# Designing a minibinder against the bacterial prolyl-tRNA deacylase ProX

What is the target? It is ProX, a bacterial prolyl-tRNA deacylase, a family of enzymes that clears wrongly charged tRNA. The sequence used here may be one domain of the protein.

Target sequence: MYISEIRTKAPADERMPLERKFYDTLEKLKIPYEQVDNDPASSMEECAEVDKAIGTEIRKNVFLCNQKKTTFFLLVMPADKAFDTSSFSKKLGVSHMSFAPPEKMLEHLGTTPGSASVAGLLTDEDDYVQVIIDKEVAEAEWFGCNPGINTSHLKFKTKDLLQKYLPAIHHRARIVDL

What does the binder look like at the outset? It is a small helical protein of 75 residues.

Starting binder sequence: MDIEEAEELFEDLEEYEPWMTEEQKEKFREFKRLVKEEAEKNGGEIPPESFQEITRKVIPDIAKLLFGEPIKESN

The predicted pose of the binder on its target:
């Protein structure tokens, strides 16, 4: 699979608006990052190649909602950890949750299925999405994610995610031991 | 898992069908059939191990749509 060289600045070529907005935001906040472009990963082996190239694990991003589809959650958790909606709902002390429909993902995160990311929170100006981060992710030194499209990946400090990025976009995380 | 929980998941996944290829849609129909058959064999319940096995073997790349980009055995 193709993977680019590591960049430490935003790519110079034309990009989707959300992707460019994410790079601009990190740079405005003085958050150092490394970035690669990659072909879409379609196997466990290809996902491992991307993780190795960027130098950190890309996490699971699960987009969830309540039954009325009025409150949404973006759950960021370790890639190799199993997810169960009933267990998650009980841990949060909330009613039964479901996977959010794709049109809500596009509306609130600006992403399509397979590309959900904390970068998408830039779309959520009215704060419909609550961010939930697994304790293991919150305690890791490095954070890996896509910038709203799964053909690019970044690495930056988890501390900068929690202390700079999320507060600046009014989406402070709830940390949960899943 | 019981059959009611499984049917809720089917409804959630049905919203994702526009992002599925025709081959994936065929696998999704097979997935629903196998889960329902397992429930019938077990009085309306699906053993967790059976559900995980059916999911992993029949729709692993569809599960990626729900969990984001990582493709893992834990999907």
């Amino acid at each position: 699979m193709y993977i680019s060289e590591i960049r430490t600045k935003a790519p110079a070529d034309e990009r989707m608006p959300l992707e460019r907005k994410f790079y601009d935001t990190l740079e405005k906040l003085k958050i150092p990052y490394e970035q690669v472009d990659n072909d879409p990963a379609s196997s466990m082996e290809e996902c491992a190649e991307v993780d190795k190239a960027i130098g950190t694990e890309i996490r699971k991003n699960v987009f969830l909602c309540n039954q009325k589809k009025t409150t949404f959650f973006l759950l960021v958790m370790p890639a190799d950890k199993a997810f169960d909606t009933s267990s998650f709902s009980k841990k949060l002390g909330v009613s039964h949750m479901s996977f959010a429909p794709p049109e809500k993902m596009l509306e609130h995160l600006g992403t399509t299925p397979g590309s959900a990311s904390v970068a998408g929170l830039l779309t959520d100006e009215d704060d419909y999405v609550q961010v939930i981060i697994d304790k293991e992710v919150a305690e890791a030194e490095w954070f890996g994610c896509n910038p709203g499209i799964n053909t690019s990946h970044l690495k930056f400090k988890t501390k900068d995610l929690l202390q700079k990025y999320l507060p600046a976009i009014h989406h402070r995380a709830r940390i949960v031991d899943l | 898992m019981d059959i009611e929980e499984a049917e809720e998941l089917f409804e959630d996944l049905e919203e994702y069908e526009p992002w599925m290829t025709e081959e994936q849609k065929e696998k999704f129909r097979e997935f629903k059939r196998l889960v329902k058959e397992e429930a019938e064999k077990n009085g309306g319940e699906i053993p967790p191990e059976s559900f995980q096995e059916i999911t992993r073997k029949v729709i692993p790349d569809i599960a990626k749509l729900l969990f984001g980009e990582p493709i893992k055995e834990s999907n």

Where does it sit? One side of the site is a loop surface around the target's H96, F99, A100, P102 and P113, which meets the binder's helix 1. The other side runs from the target's A41 to C47 and on to K60, A79 and D80, where the binder's tail lies. Between them, F67 on the binder's helix 4 packs among the target's K60, V62, F83 and F99. Every structure and ranking below is a model's prediction; none of it has been measured in a laboratory.

## 1. W19→E + K64→S + L66→Y + F67→E

What happens when two aromatic side chains become acids while two neighbors on helix 4 also change? In the starting design, the template here, W19 packs on the target's P102 and P113, K64 hydrogen-bonds to the backbone of A41, and L66 packs on F99. F67 packs on K60, V62, F83 and F99, and its backbone pairs with that of N61.

The design ranks far worse, so the template stays. The model finds no dependable placement for it, which leaves no new contacts to compare. Putting negative charge where aromatic rings were packed is a likely cost, though four mutations together cannot be separated.

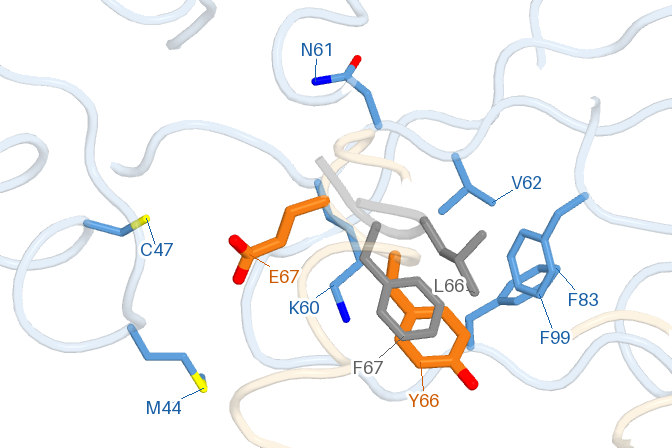
F67→E and L66→Y near the target's K60, V62, F83 and F99, with old side chains gray, new ones orange and target residues blue. The close-ups each come from a single predicted structure, whose polar contacts are dashed; some don't hold up in repeat predictions, and the text doesn't count them.

## 2. E17→K + W19→Y + Q52→R + P70→Y

Can a set of more polar side chains serve this surface? In the template, E17 and Q52 have no steady target contact, W19 packs on P102 and P113, and P70 in the tail packs on R59, K60 and A79.

Predicted affinity is higher, and this design becomes the template. Y19 keeps both prolines and adds T112. Y70 packs on C47, D51, I58 and A79, and hydrogen-bonds to D51 and to the backbone of C47. R52 only grazes A82, and K17 touches nothing steadily. Elsewhere, E5 now hydrogen-bonds to S86 and S74 packs on K81. Tyrosine can pack and hydrogen-bond at once, which may help at position 70, but the gain belongs to the set.

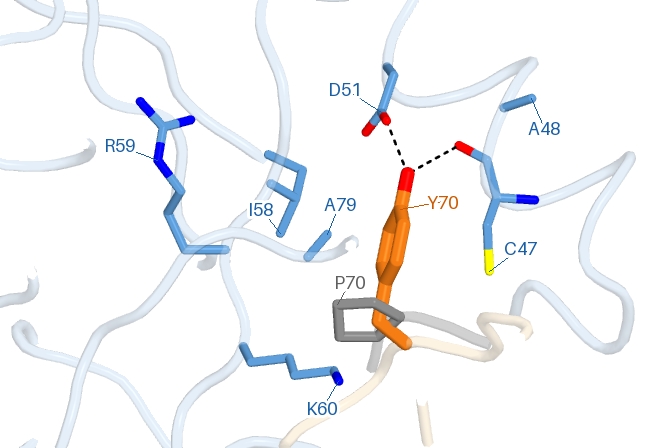
P70→Y near the target's C47, D51, I58 and A79.

## 3. Y16→W

Does a larger aromatic ring suit position 16? In the template, Y16 on helix 1 hydrogen-bonds to the backbone of A100 and packs on P102 and P113.

This single mutation scores far below the template, which is kept. W16 still packs on both prolines and adds M105, but the bond to A100 is gone. Nearby, D12 no longer packs on F99, and Y19 loses T112. Tryptophan lacks tyrosine's hydroxyl, so the missing hydrogen bond probably matters more than the extra ring surface.

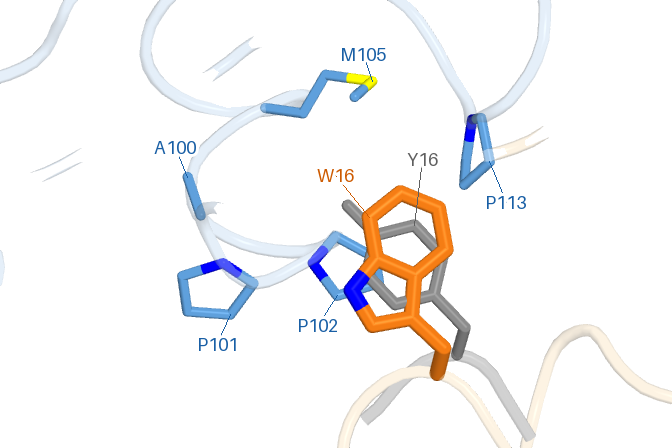
Y16→W near the target's A100, P102, M105 and P113.

## 4. E5→G + E8→D + L9→R + E73→S

How much do the outer contacts of helix 1 contribute? In the template, E5 hydrogen-bonds to S86, E8 hydrogen-bonds to H96, and L9 packs on F99. In the tail, E73 packs on M44.

The design ranks worse, and the template is unchanged. G5 has no steady contact, D8 is only marginally in reach of H96, and S73 hardly meets M44. R9 still packs on F99, while F67 loses V62. Shorter side chains at 5, 8 and 73 probably give up contact, but the share of each mutation is unknown.

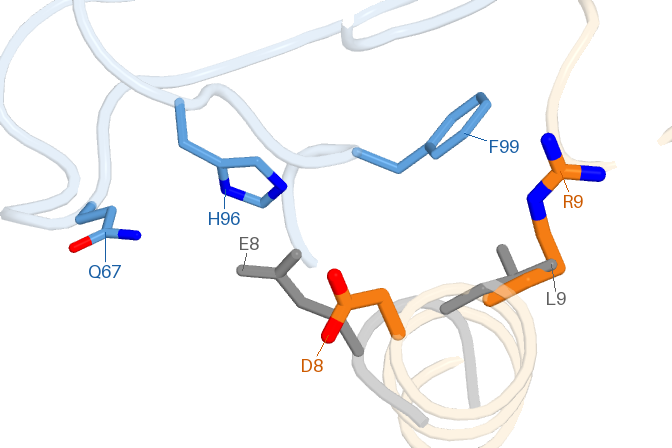
L9→R and E8→D near the target's H96 and F99.

## 5. E5→Y + L65→S + E69→Y + E73→V

What if tyrosines go in at both ends of the interface, with a small polar residue on helix 4? In the template, E5 hydrogen-bonds to S86, L65 packs on P113, and E73 packs on M44. E69 packs on I58, N146, N150 and H153, with hydrogen bonds to N146 and H153.

Predicted affinity falls a long way, so the template remains. The whole binder shifts. Y5 does well locally, bonding to T85 and to the backbone of S86 and packing on S86 and H96. But S65 has only slight contact with P113 and G114, Y69 only brushes K60, and V73 has nothing steady. Y16 gains M105, while E15 loses P101, L66 loses F99 and F67 loses F83. Serine is smaller and more polar than leucine, which may weaken helix 4's hold, though the mutations are not isolated.

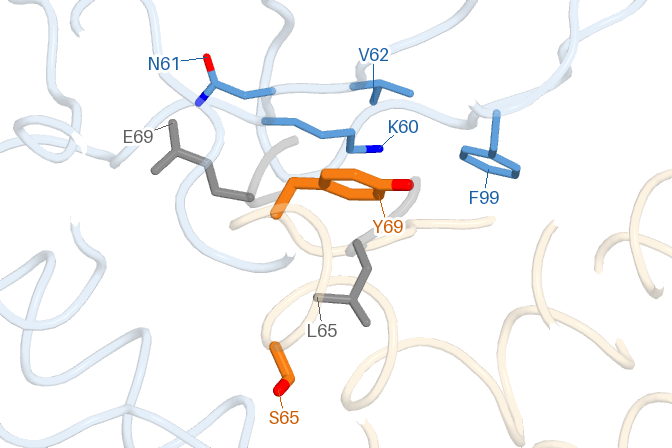
E69→Y and L65→S near the target's K60, N61, V62 and F99, with the old binder laid onto the new pose.

## 6. E8→Q + L66→M + G68→R + Y70→H

Can these four positions accept close or bulkier substitutes? In the template, E8 hydrogen-bonds to H96, L66 packs on F99, and G68 pairs backbone to backbone with N61. Y70 packs on C47, D51, I58 and A79 and hydrogen-bonds to D51 and to the backbone of C47.

The combination is computed to be strongly unfavorable, and the template stands. No trustworthy pose emerges, so the contacts cannot say which mutation is at fault.

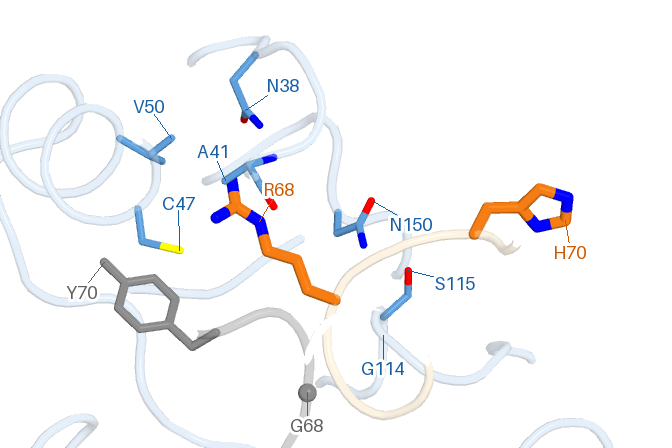
Y70→H and G68→R near the target's A41, C47, G114 and N150, with the variant laid onto the earlier design's pose.

## 7. E69→L

Is a greasy side chain better than an acid at position 69? In the template, E69 packs on I58, N146, N150 and H153 and hydrogen-bonds to N146 and H153.

The leucine design ranks worse and is not carried forward. L69 turns to R59, K60 and A79. L65 gains a backbone pairing with G114, and Y70 now packs on S42 and bonds to its backbone. In exchange, E15 loses P101, G68 loses its pairing with N61, and I71 loses S42. With gains and losses mixed, the contacts do not settle the cause.

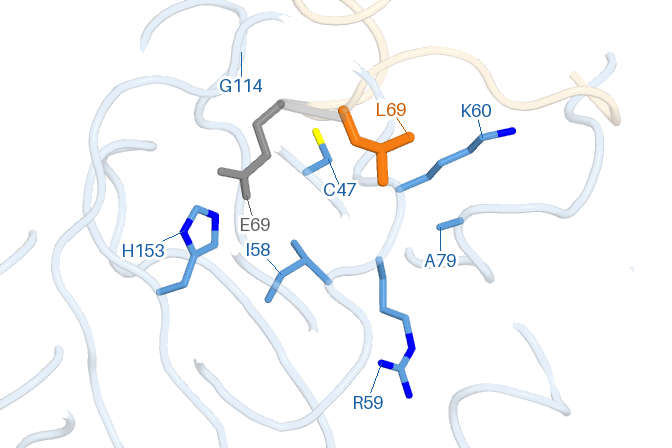
E69→L near the target's I58, R59, K60, A79 and H153.

## 8. E69→V

And a smaller greasy side chain at the same place? The template still has E69, with its packing on I58, N146, N150 and H153 and its two hydrogen bonds.

Here predicted affinity rises, and valine enters the template. V69 packs on I58, K60 and A79. L65 pairs with G114, and Y70 reaches S42, just as with leucine; G68 again loses N61, and I71 loses S42 and S43. Since both variants give up the hydrogen bonds of E69, that loss cannot decide the matter. Valine's smaller size, which goes with keeping I58, is a possible reason.

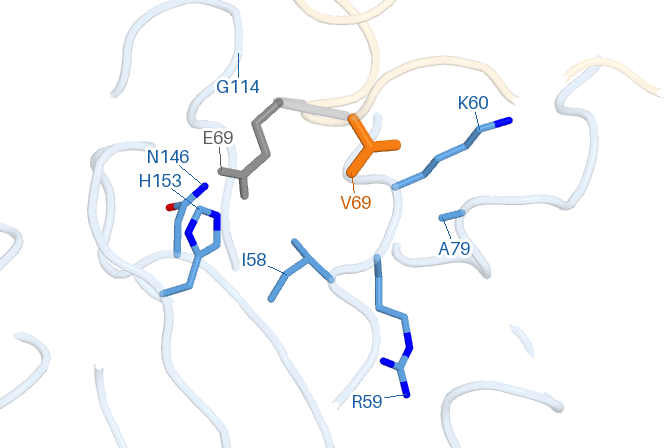
E69→V near the target's I58, K60, A79, N146 and H153.

## 9. E15→G

Does E15 earn its place? In the template it packs on P101, yet it also lies close to E103, which carries the same charge.

The design ranks about level with the template, which is retained. G15 has only a light touch on P102. Relief from the like charge may offset the lost packing.

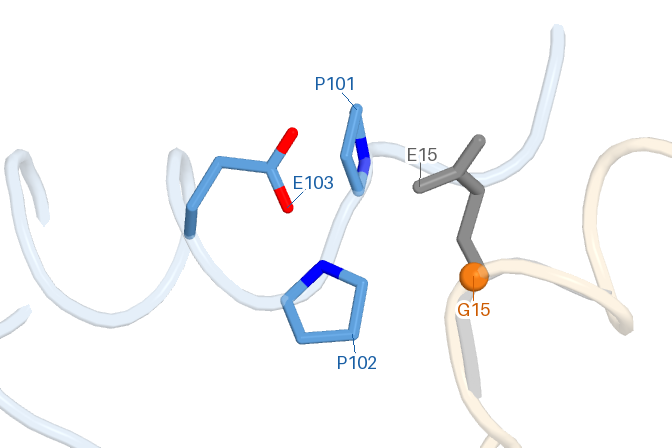
E15→G near the target's P101, P102 and E103.

## 10. Y19→F + K64→Y + G68→N + Y70→L

Which matters more here, ring and bulk or hydrogen bonds? In the template, Y19 packs on P102, T112 and P113, and K64 hydrogen-bonds to the backbone of A41. G68 lies at the edge of contact with N61 and G114. Y70 bonds to the backbone of S42 and packs on S42, S43, M44 and C47.

The design scores far below the template, which does not change. F19 keeps all three of its contacts. Y64 packs on G114 instead of bonding to A41, and N68 gains G114, A116 and hydrogen bonds to the backbones of N61 and A116. L70 keeps S42, S43 and C47 but loses M44 and the hydrogen bond. Leucine cannot replace that bond, a plausible part of the cost, but not a proven one.

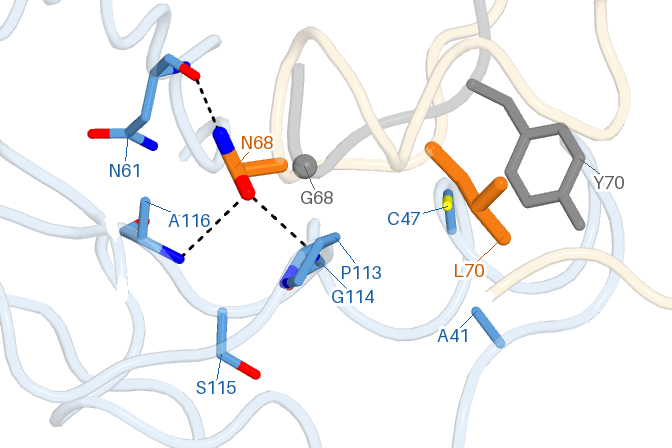
Y70→L and G68→N near the target's C47, N61, G114 and A116.

## 11. E5→Y + L9→P + L65→I + F67→L

Will other nonpolar residues do at positions 9, 65 and 67, with tyrosine at 5? In the template, E5 hydrogen-bonds to S86 and L9 packs on F99. L65 packs on P113 and pairs with the backbone of G114. F67 packs on K60, V62, F83 and F99 and pairs with the backbone of N61.

This design ranks far worse, leaving the template in place. The model gives no reliable pose. Proline tends to disrupt helices, so L9→P within helix 1 is a likely contributor, but the other three mutations are not cleared.

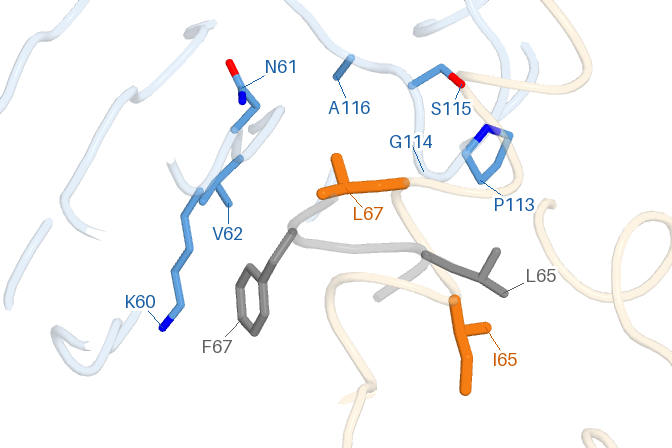
F67→L and L65→I near the target's K60, V62, P113 and G114, with the variant laid onto the earlier design's pose.

## 12. E8→M + L13→V + E15→G + I71→E

What if helix 1 sheds two acids while the tail gains one? In the template, E8 and L13 have no steady target contact, E15 packs on P101 near E103, and I71 just reaches M44.

The set is computed to be favorable: it ranks better and becomes the template. M8 packs on H96, and E71 forms a salt bridge with K60. V13 touches nothing steadily, and G15 only skims P102. D12 adds S98, and R52 bonds to the backbone of D80, though it sits near the like-charged K60. V69 gives up A79. Opposite charges at E71 and K60 offer a sensible partial reason, while G15 alone made little difference earlier.

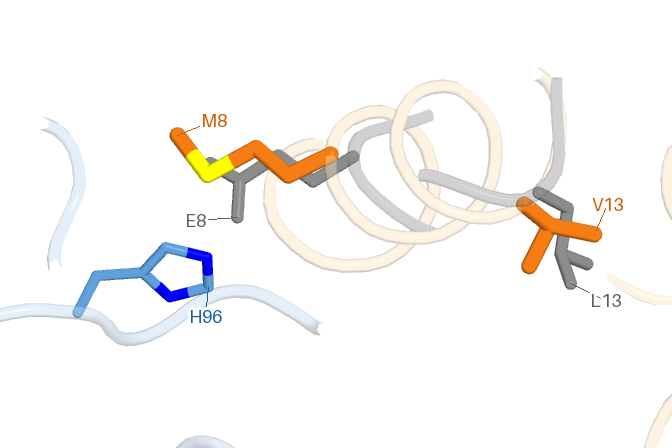
E8→M and L13→V near the target's H96.

## 13. D12→V + Y16→L + F67→E + K72→H

Can helix 1 trade polar groups for greasy ones? In the template, D12 packs on S98 and F99 and hydrogen-bonds to the backbone of F99. Y16 bonds to the backbone of A100 and packs on P102 and P113. F67 keeps its packing on K60, V62, F83 and F99, and K72 packs on M44, A79 and D80.

Predicted affinity is far lower, and the template holds. Again the pose is not dependable. Valine and leucine side chains cannot make the hydrogen bonds of D12 and Y16, which probably hurts, alongside the acid at 67.

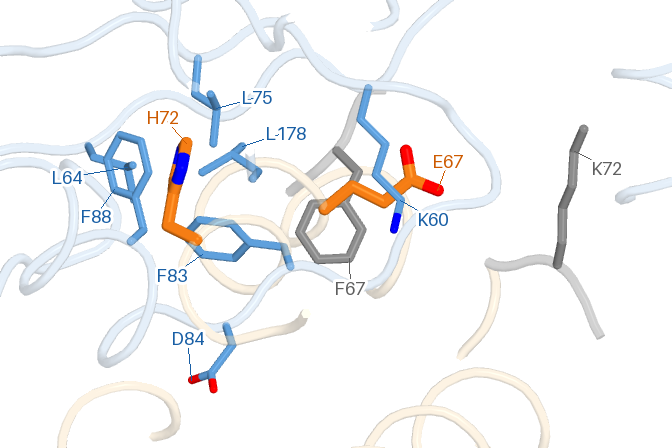
K72→H and F67→E near the target's K60, F83 and D84, with the variant laid onto the earlier design's pose.

## 14. E5→I + R52→F + E71→F + K72→H

Are the charged side chains around the rim replaceable? In the template, E5 hydrogen-bonds to S86, and R52 bonds to the backbone of D80 and packs on A82, close to K60. E71 has its salt bridge with K60, and K72 packs on M44, A79 and D80.

The design ranks far worse; the template survives. I5 is barely in contact with S86, F52 has no steady contact, and F71 only grazes M44. H72 keeps A79 and D80 but loses M44. The greasy replacements cannot restore the lost polar and charged contacts, which likely explains part of the drop.

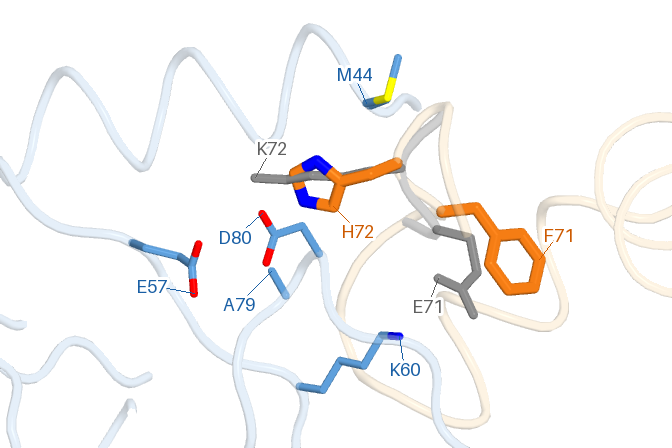
K72→H and E71→F near the target's M44, K60, A79 and D80.

## 15. F67→Y + E71→D + K72→P + E73→N

Do near-matches work at 67 and 71, with new residues at 72 and 73? In the template, F67 packs on K60, V62, F83 and F99 and pairs with N61, E71 bridges to K60, K72 packs on M44, A79 and D80, and E73 has no steady contact.

Predicted affinity drops sharply, so the template is kept. Yet Y67 and P72 repeat the old contacts, and D71 keeps the salt bridge and packs on K60. N73 bonds to the backbone of D80 and packs on A82, while N75 gains M44. R52 loses A82, its bond to D80 and its closeness to K60. That loss may count, but the contacts do not explain so large a fall.

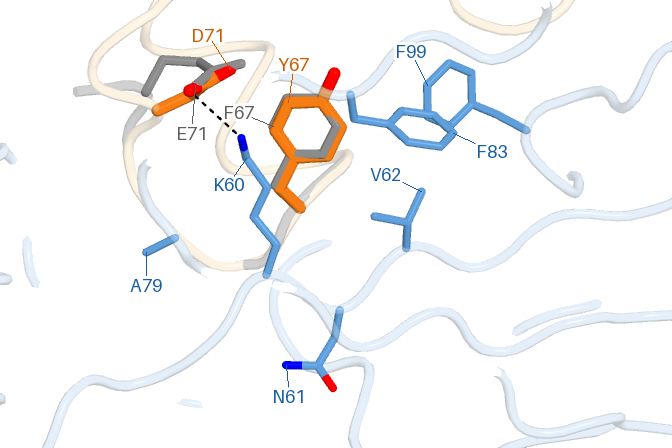
F67→Y and E71→D near the target's K60, V62, F83 and F99.

## 16. G15→E + R52→Q + V69→P + Y70→P

What do two prolines in the tail do, with E15 restored and R52 neutralized? In the template, G15 scarcely meets P102, and R52 bonds to the backbone of D80, packs on A82 and lies near K60. V69 packs on I58 and K60, and Y70 bonds to the backbone of S42 and packs on S42, S43, M44 and C47.

The design ranks worse, and the template is not replaced. E15 packs on P101 and again sits near E103. Q52 keeps only A82, P69 packs on R59, K60 and A79, and P70 keeps only M44 and C47. K64 regains its bond to the backbone of A41. Proline's side chain cannot hydrogen-bond, so losing Y70's bond to S42 is a likely cost.

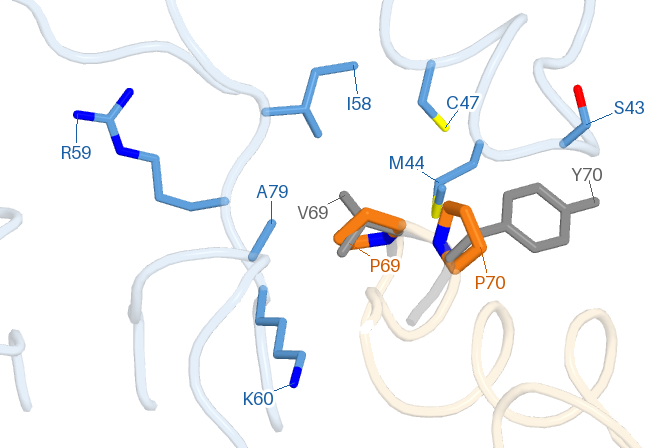
Y70→P and V69→P near the target's M44, C47, I58, K60 and A79.

## What does this target want from a binder?

The best design overall is the one from section 12, and it ranks far better than the starting design, with a confident predicted interface.

Best binder sequence: MDIEEAEMLFEDVEGYKPYMTEEQKEKFREFKRLVKEEAEKNGGEIPPESFREITRKVIPDIAKLLFGVYEKESN

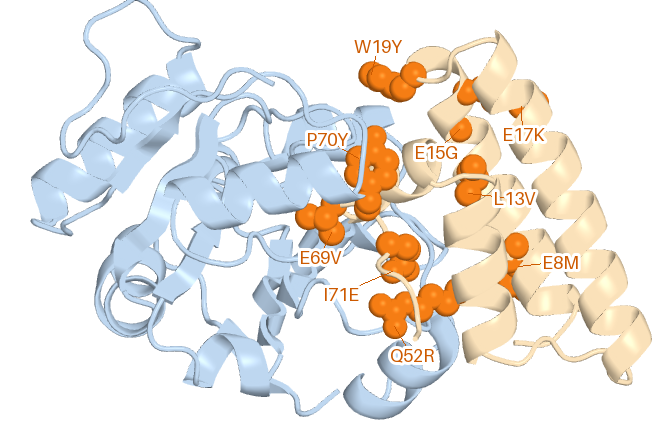
The whole final complex, with the target pale blue, the binder pale orange and the side chains that differ from the start shown as orange spheres.

On helix 1, the predictions favor tyrosine at 16, which packs on the target's P102 and P113 and bonds to the backbone of A100; tryptophan alone costs a great deal. D12, bonded to the backbone of F99, looks worth keeping, as does a leucine at 9 against F99. An acid at 5 can reach S86, and methionine at 8 can pack on H96, but neither is tested alone. Position 15 is tolerant: glutamate and glycine rank alike.

On helix 4, phenylalanine at 67 is the safest choice. Both designs with glutamate there fare far worse, as do those with leucine or tyrosine, though always among other mutations. Leucines at 65 and 66 suit P113 and F99.

In the tail, size matters at 69: valine ranks better than glutamate and leucine worse. Tyrosine at 70 combines packing near C47 with hydrogen bonding, and every later replacement sits in a design that ranks lower. An acid at 71 pairs with K60, yet aspartate in a losing set shows that the salt bridge alone is not enough. Arginine at 52 can bond to the backbone of D80.

What should be avoided? The predictions speak against acids amid the aromatic packing at 67, and they give reason for caution about proline within helix 1 and about greasy side chains where a hydrogen bond or salt bridge is already in place.